User: The target is a Pseudomonas response regulator containing CheY-like receiver, AAA-type ATPase, and DNA-binding domains.

Target sequence, possibly a single domain: MDGATFKETDVLVKRRVMVVEDEPIIREFVCELLNAEGYEIEDYESADEAFGCLQDHADKIDLLITDIRMPGELDGADLTNLVLDHWPSIRVIVMSGHETPETAGIASRVAFLPKPWSIGQLIDSVYDVTSQPAVTH

Starting nanobody, numbered sequentially: QVQLQESGGGLVQAGGSLRLSCAASGSISSNNIMGWYRQAPGKEREFVAAIHSDGITAYADSVKGRFTISRDNAKNTVYLQMNSLKPEDTAVYYCAVALLRGENEDYWGQGTQVTVSS

Structure prediction before any mutation:
Amino acid sequence: MDGATFKETDVLVKRRVMVVEDEPIIREFVCELLNAEGYEIEDYESADEAFGCLQDHADKIDLLITDIRMPGELDGADLTNLVLDHWPSIRVIVMSGHETPETAGIASRVAFLPKPWSIGQLIDSVYDVTSQPAVTH
Amino acid sequence: QVQLQESGGGLVQAGGSLRLSCAASGSISSNNIMGWYRQAPGKEREFVAAIHSDGITAYADSVKGRFTISRDNAKNTVYLQMNSLKPEDTAVYYCAVALLRGENEDYWGQGTQVTVSS
């Protein structure tokens, strides 16, 4: 709880990350890694499910991490573009094996993590995206 | 193509230990994630542990402190040391590898039975 050695504000400023990835071992590994780094995580195996959940609580999500190609009505490129249009305060990292933002039809200004990524690349991307200074004006 | 072969399963009393091994052969990228899932009868397959080729690990909460995942990159082999086994750990354990090149390149083993008697 509250105490001299444990600041409540440190707990209250944790970032919320939505991870969307259809491959279970990648999804679980990313989630556990980011949870260990102090992020609050929710995960989905499809863009369709993730989009549905965003309509309920997008204001609580700070960062979307999504793969591009996933089965379903929507893929990760579709999800990214919907998020950028509907909830522009959500930051986005897109993971891809073969594509660039241009070839995937994604608006500029998203972080792009090409496979094969290292752990350092993933963590650095999340840190860079979530550490941007606040705009006061 | 990638093939995975698990070994090391068996019957053990509660409180005991087992070590699972999984050897991968075929075209394996240098950056990959190897891991273990398990499935008990009538239940969904669940994550157990995973390890990236650079050595970083992840564990399900239910096994933290009891299980240790490790790998030998020269042999493309992943190991799961399971200590303090409980009857609830009874399941078929599946090895998996996700190649971090291209899209949707996950491969699964056929599974090895672990049975923990009370």

Model: Every structure and binding effect discussed here is computed, not measured.

User: The first candidate edits the binder with N31I and H52V. In CDR1, Asn31 touches target Pro116; in CDR2, His52 touches target Phe29 and Ile119. Should I expect the pair to leave binding intact, or change it?

Model: Change it, for the worse, by prediction. No reliable pose emerges, so contacts cannot show which edit is responsible.

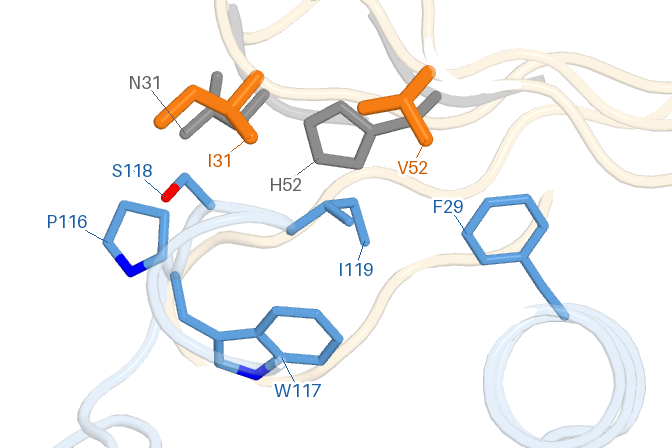
H52V and N31I near target Phe29, Pro116 and Ile119, with old side chains gray, new ones orange and target residues blue. In every panel, a dashed line is a polar contact in that particular model; some don't hold up in repeat predictions, and the text doesn't count them.

User: In CDR2, Ala50 grazes target Ile25 and Phe29, while Asp54 rests on target Ile119. True or false: A50R with D54S makes a weaker binder.

Model: True, predicted binding weakens. The pose is uncertain; arginine may crowd a hydrophobic patch, but its effect is not isolated.

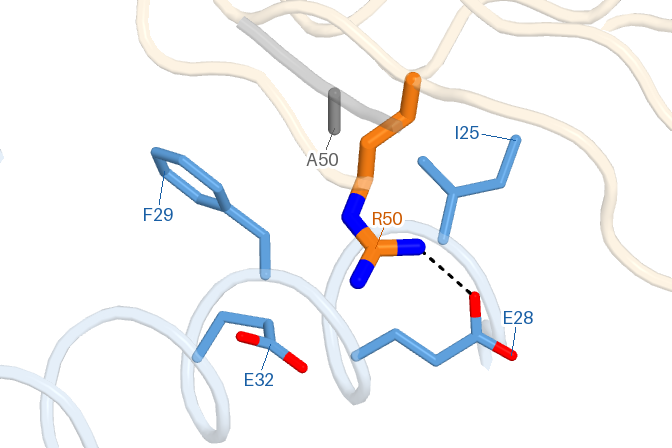
A50R near target Ile25, Glu28, Phe29 and Glu32.

User: In CDR3, Ala96 brushes target Ile25, and Leu100 lies against target Ile26, Pro116 and Trp117. In which direction do A96L and L100F push binding?

Model: Nowhere; the prediction stays put. Leu96 meets target Ile25, Phe100 adds target Lys115, and binder Asn104 gains a hydrogen bond to target Asp22. Extra contact apparently is not enough.

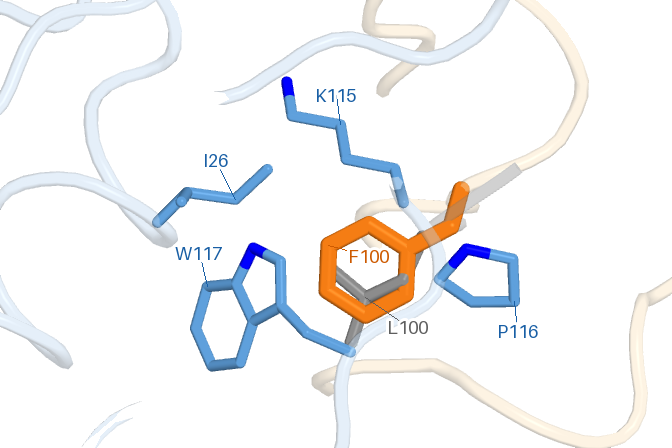
L100F beside target Ile26, Lys115, Pro116 and Trp117.

User: CDR1's Asn32 has no stable contact, and CDR3's Glu103 skims target Arg69, Gly97 and His98. Would the N32A, E103D candidate bind weaker than the incumbent, or stronger?

Model: Probably neither; they are predicted roughly equal. Ala32 stays unengaged, Asp103 touches target Arg69, and binder Ile33 adds target Ile26, without evident benefit.

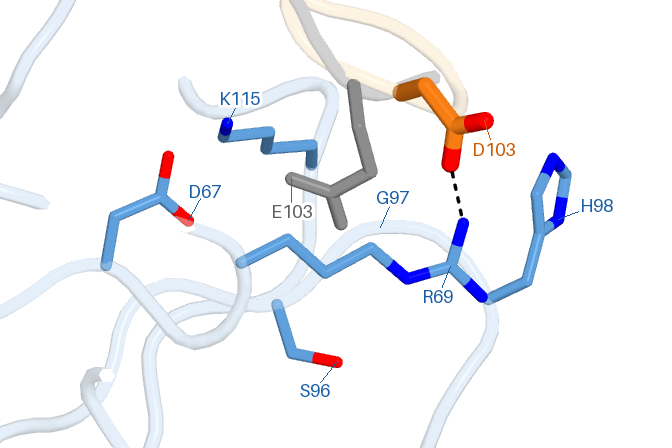
E103D near target Arg69, Gly97 and His98.

User: Binder Asn31 touches target Pro116, and CDR3's Asn104 grazes target Asp22 and Glu23. Should I expect N31F with N104Q to change binding?

Model: Expect them to leave it intact. Phe31 spans target Pro116, Trp117 and Ser118; Gln104 touches target Glu23 and hydrogen-bonds to target Asp67; binder Ile33 again adds target Ile26. Both larger side chains seem merely tolerated.

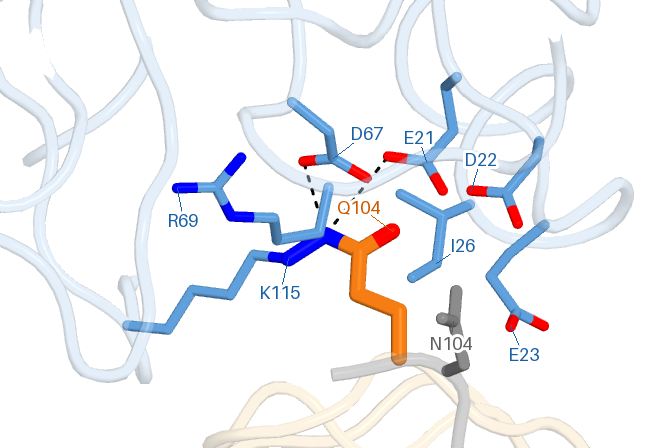
N104Q near target Asp22, Glu23 and Asp67.

User: CDR2's Ala58 sits against target Phe29 and Glu32, and CDR3's Gly102 brushes target Gly97, His98 and Lys115. True or false: A58M with G102W weakens binding.

Model: True, as modelled, and no dependable pose results. One or both sites may lack room for a large side chain.

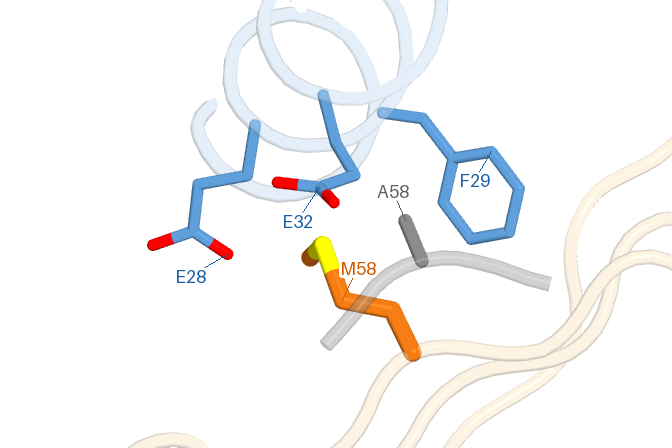
A58M beside target Glu28, Phe29 and Glu32.

User: Binder Asp54 touches target Ile119, and CDR3's Asp106 lies against the similarly charged target Glu23. Which way do D54N and D106P push binding?

Model: Neither way in the prediction, so the starting design remains the incumbent. Pro106 touches target Glu23 without repulsion, while Asn54 hardly reaches target Ile119. Elsewhere, hydrogen bonds form to target Glu23 and Trp117, but contact with target Pro116 and Phe29 shrinks, so gains and losses may cancel.

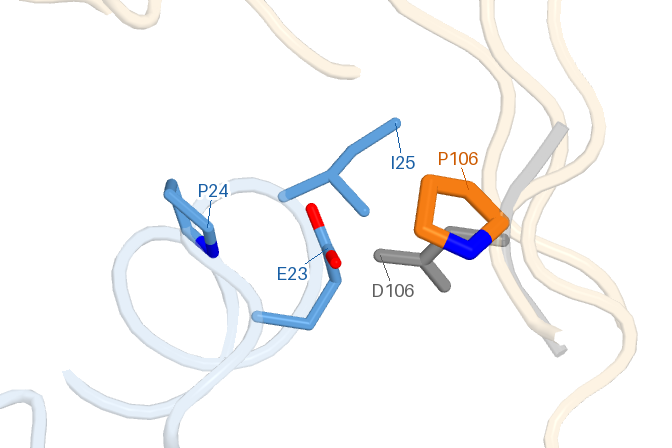
D106P near target Glu23, Pro24 and Ile25.

User: With binder Asp54 on target Ile119 and CDR2's Tyr59 skimming target Glu32, would the D54E, Y59A candidate bind weaker or stronger?

Model: Stronger, the prediction says, and it becomes the incumbent. Glu54 contacts target Ser118 and Ile119, hydrogen-bonding to the latter's backbone. Ala59 remains peripheral, and binder Ile33 adds target Ile26 and Trp117. Glutamate's extra carbon plausibly supplies the reach for that bond, though Y59A may contribute.

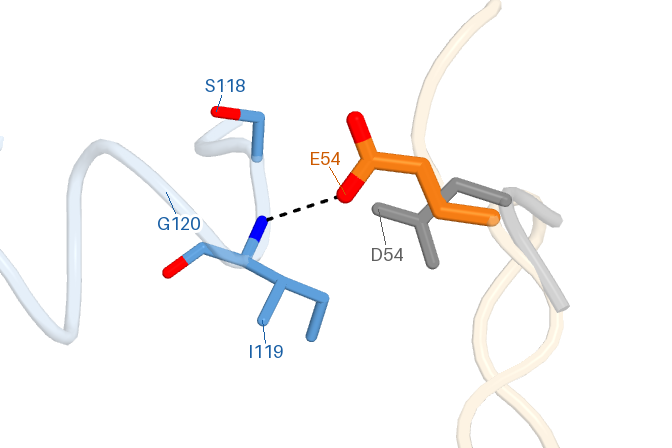
D54E beside target Ser118, Ile119 and Gly120.

User: CDR1's Gly35 grazes target Ile25, and binder Asn104 now hydrogen-bonds through its backbone to target Glu23. Should G35I with N104Y leave binding intact, or change it?

Model: Change it, much for the worse, by prediction. With no trustworthy pose, crowding at either site is only a guess.

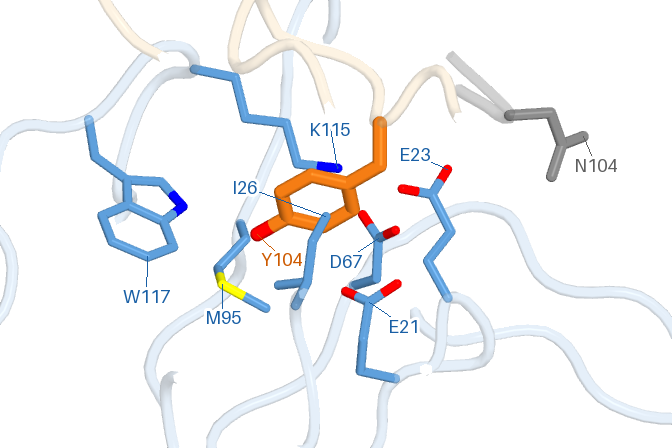
N104Y laid onto the earlier design's pose, near target Glu23, Asp67 and Lys115.

User: Binder Glu54 bonds to target Ile119's backbone, and binder Asn104 to target Glu23. True or false: E54Y with N104Y weakens binding.

Model: True, predicted binding falls sharply, again without a reliable pose. Tyr104 is common to both drops and may fit poorly among the target's charged residues, but it is never tested alone.

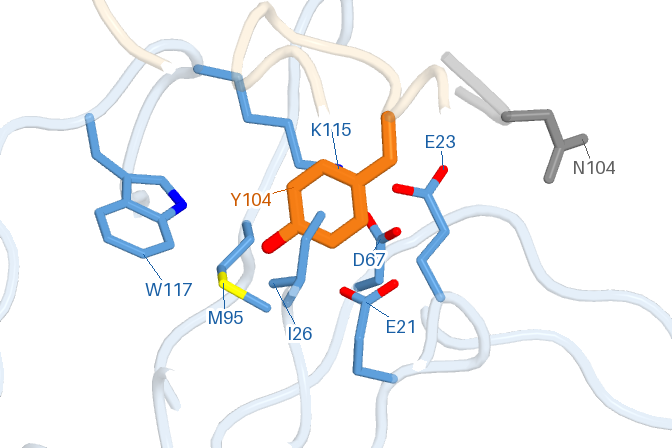
N104Y overlaid on the earlier design's pose, near target Glu21, Glu23 and Trp117.

User: CDR2's Ile56 touches target Phe29 and Ile119, and CDR3's Arg101 skims target Gly97, His98 and Lys115. In which direction do I56Y and R101L push binding?

Model: Upward, as computed, and both edits join the incumbent. Tyr56 keeps the old contacts and adds target Leu33, while Leu101 only brushes target Lys115. The ring may cover the hydrophobic helix surface better, and removing a positive charge near lysine could also help.

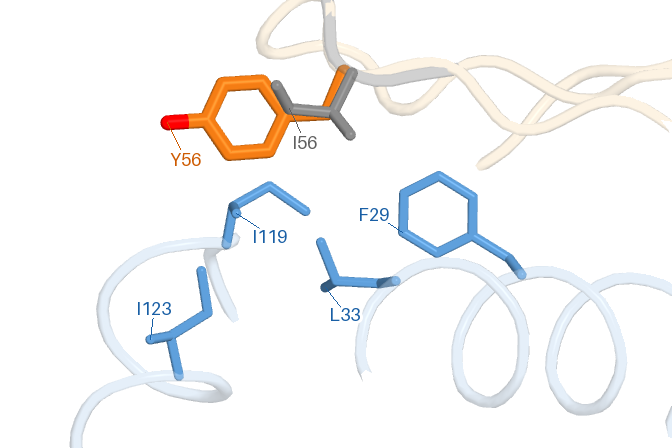
I56Y beside target Phe29, Leu33 and Ile119.

User: Binder Glu54 engages target Ser118 and Ile119, and binder Asn104 now hydrogen-bonds to target Asp22. Would the E54S, N104A candidate bind weaker or stronger?

Model: Far weaker, by prediction. Both shorter side chains lose their hydrogen bonds and scarcely reach the target. Binder His52 also loses a bond to target Trp117's backbone, and binder Leu100 leaves target Pro116. The lost polar anchors probably explain the drop.

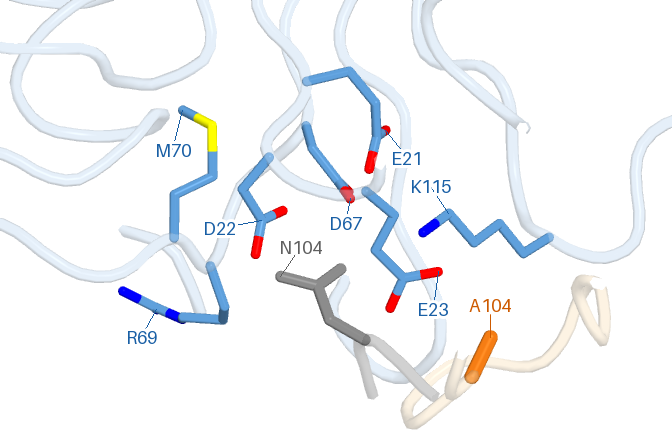
N104A near target Asp22, Glu23 and Asp67.

User: Binder Glu54 holds target Ile119's backbone, while binder Leu101 grazes target Lys115. Should I expect E54I with L101G to change binding?

Model: Yes, expect a large change for the worse. Neither new residue keeps a stable contact, and binder Leu100 loses target Pro116 and Trp117, although binder Tyr37 gains target Glu28. Isoleucine's side chain cannot hydrogen-bond, and glycine may loosen CDR3.

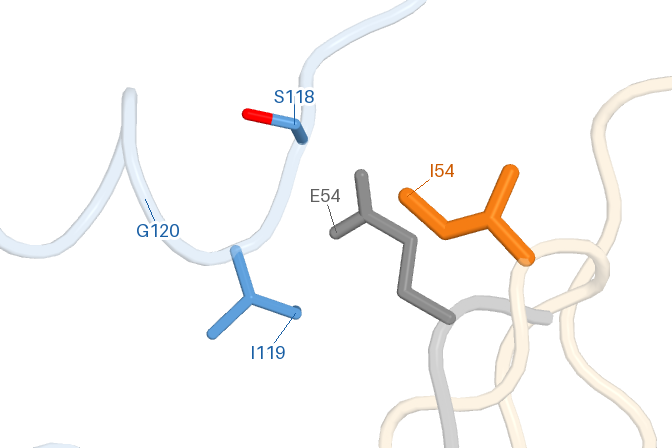
E54I near target Ser118, Ile119 and Gly120.

User: CDR1's Ile33 touches target Ile25, Ile26, Phe29 and Trp117, and binder Asp106 remains near target Glu23. True or false: I33L with D106L weakens binding.

Model: False, it is predicted to bind more strongly and becomes the incumbent. Leu33 keeps all but target Trp117, and Leu106 rests on target Glu23. Binder Phe47 gains target Ile25, while binder Tyr37 loses its bond to target Pro24. Relieving repulsion may help, but the Pro106 candidate did that without gain, so leucine's shape or the accompanying edits probably matter too.

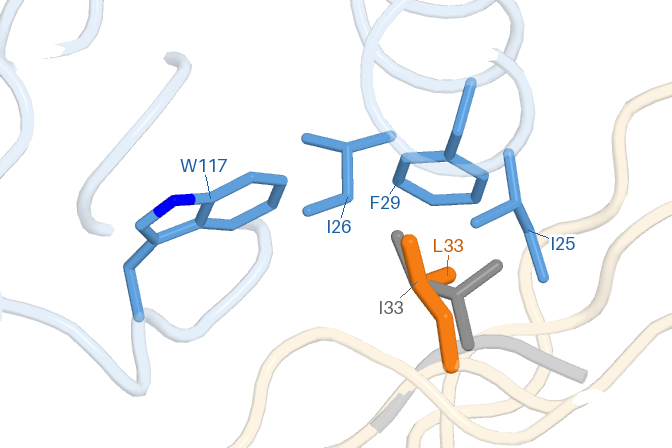
I33L beside target Ile25, Ile26, Phe29 and Trp117.

User: In CDR3, Leu99 lies against target Trp117, and Glu103 has no lasting contact. Which way do L99P and E103G push binding?

Model: Downward, as modelled. Neither new residue engages the target steadily. Losing leucine's hydrophobic contact is a plausible cause, as is altered loop shape.

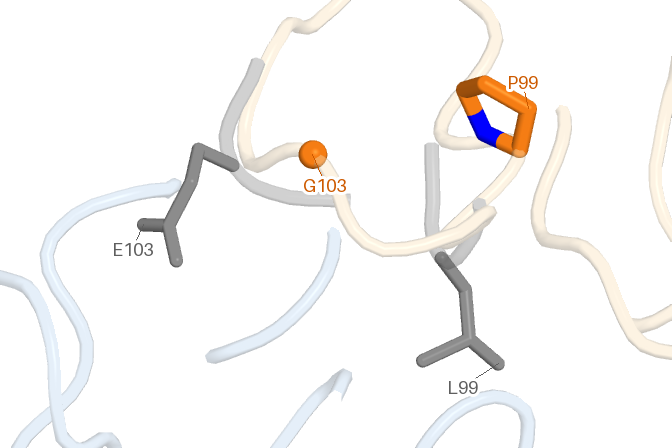
L99P and E103G, with the old binder laid onto the new pose and no target residue close enough to draw.

User: Binder Asn31 now touches target Pro116, Trp117 and Ser118, and binder Leu99 meets that same tryptophan. Would the N31Y, L99D candidate bind weaker or stronger?

Model: Much weaker, the prediction says. Tyr31 adds hydrogen bonds to the backbone of target Trp117 and Ser118, but Asp99 disengages. Binder His52 loses its bond to target Trp117, binder Phe47 leaves target Ile25, and binder Asp61 approaches the similarly charged target Glu32. Both candidates replacing Leu99 suffer, suggesting its hydrophobic contact matters, though neither isolates it.

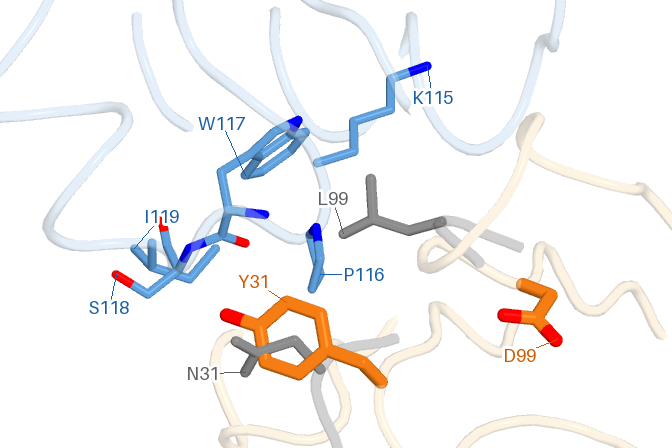
N31Y and L99D near target Pro116, Trp117 and Ser118.

User: Which design is best overall?

Model: The incumbent carrying I33L, D54E, I56Y, Y59A, R101L and D106L. It is predicted to bind far better than the start, with a confidently modelled interface.

Its sequence: QVQLQESGGGLVQAGGSLRLSCAASGSISSNNLMGWYRQAPGKEREFVAAIHSEGYTAAADSVKGRFTISRDNAKNTVYLQMNSLKPEDTAVYYCAVALLLGENELYWGQGTQVTVSS

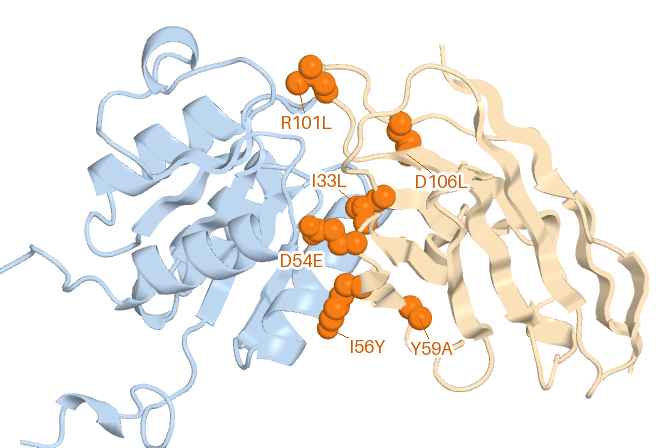
The final complex, target pale blue and binder pale orange, with side chains that differ from the start as orange spheres.

User: What does this target want from a binder?

Model: The predictions favor hydrophobic and aromatic cover for the target's helical Pro24, Ile25, Ile26, Phe29, Leu33 and Ile119. Binder Leu33, Tyr56 and framework Tyr37 and Phe47 supply it, alongside small alanines at 50, 58 and 98.

Along target Pro116 to Ile119, they favor binder His52 and Glu54 hydrogen-bonding to the backbone, with binder Asn31, Leu99 and Leu101 lying alongside. Among the acids, target Glu32 pairs with binder Lys64 in a salt bridge, and target Glu23 meets the uncharged binder Leu106.

Because edits come in pairs, single-position lessons are inferences. The predictions argue against replacing binder His52, Glu54 or Leu99, adding bulk at 35, 50, 58 or 102, or trading the amide at 104 for tyrosine or alanine.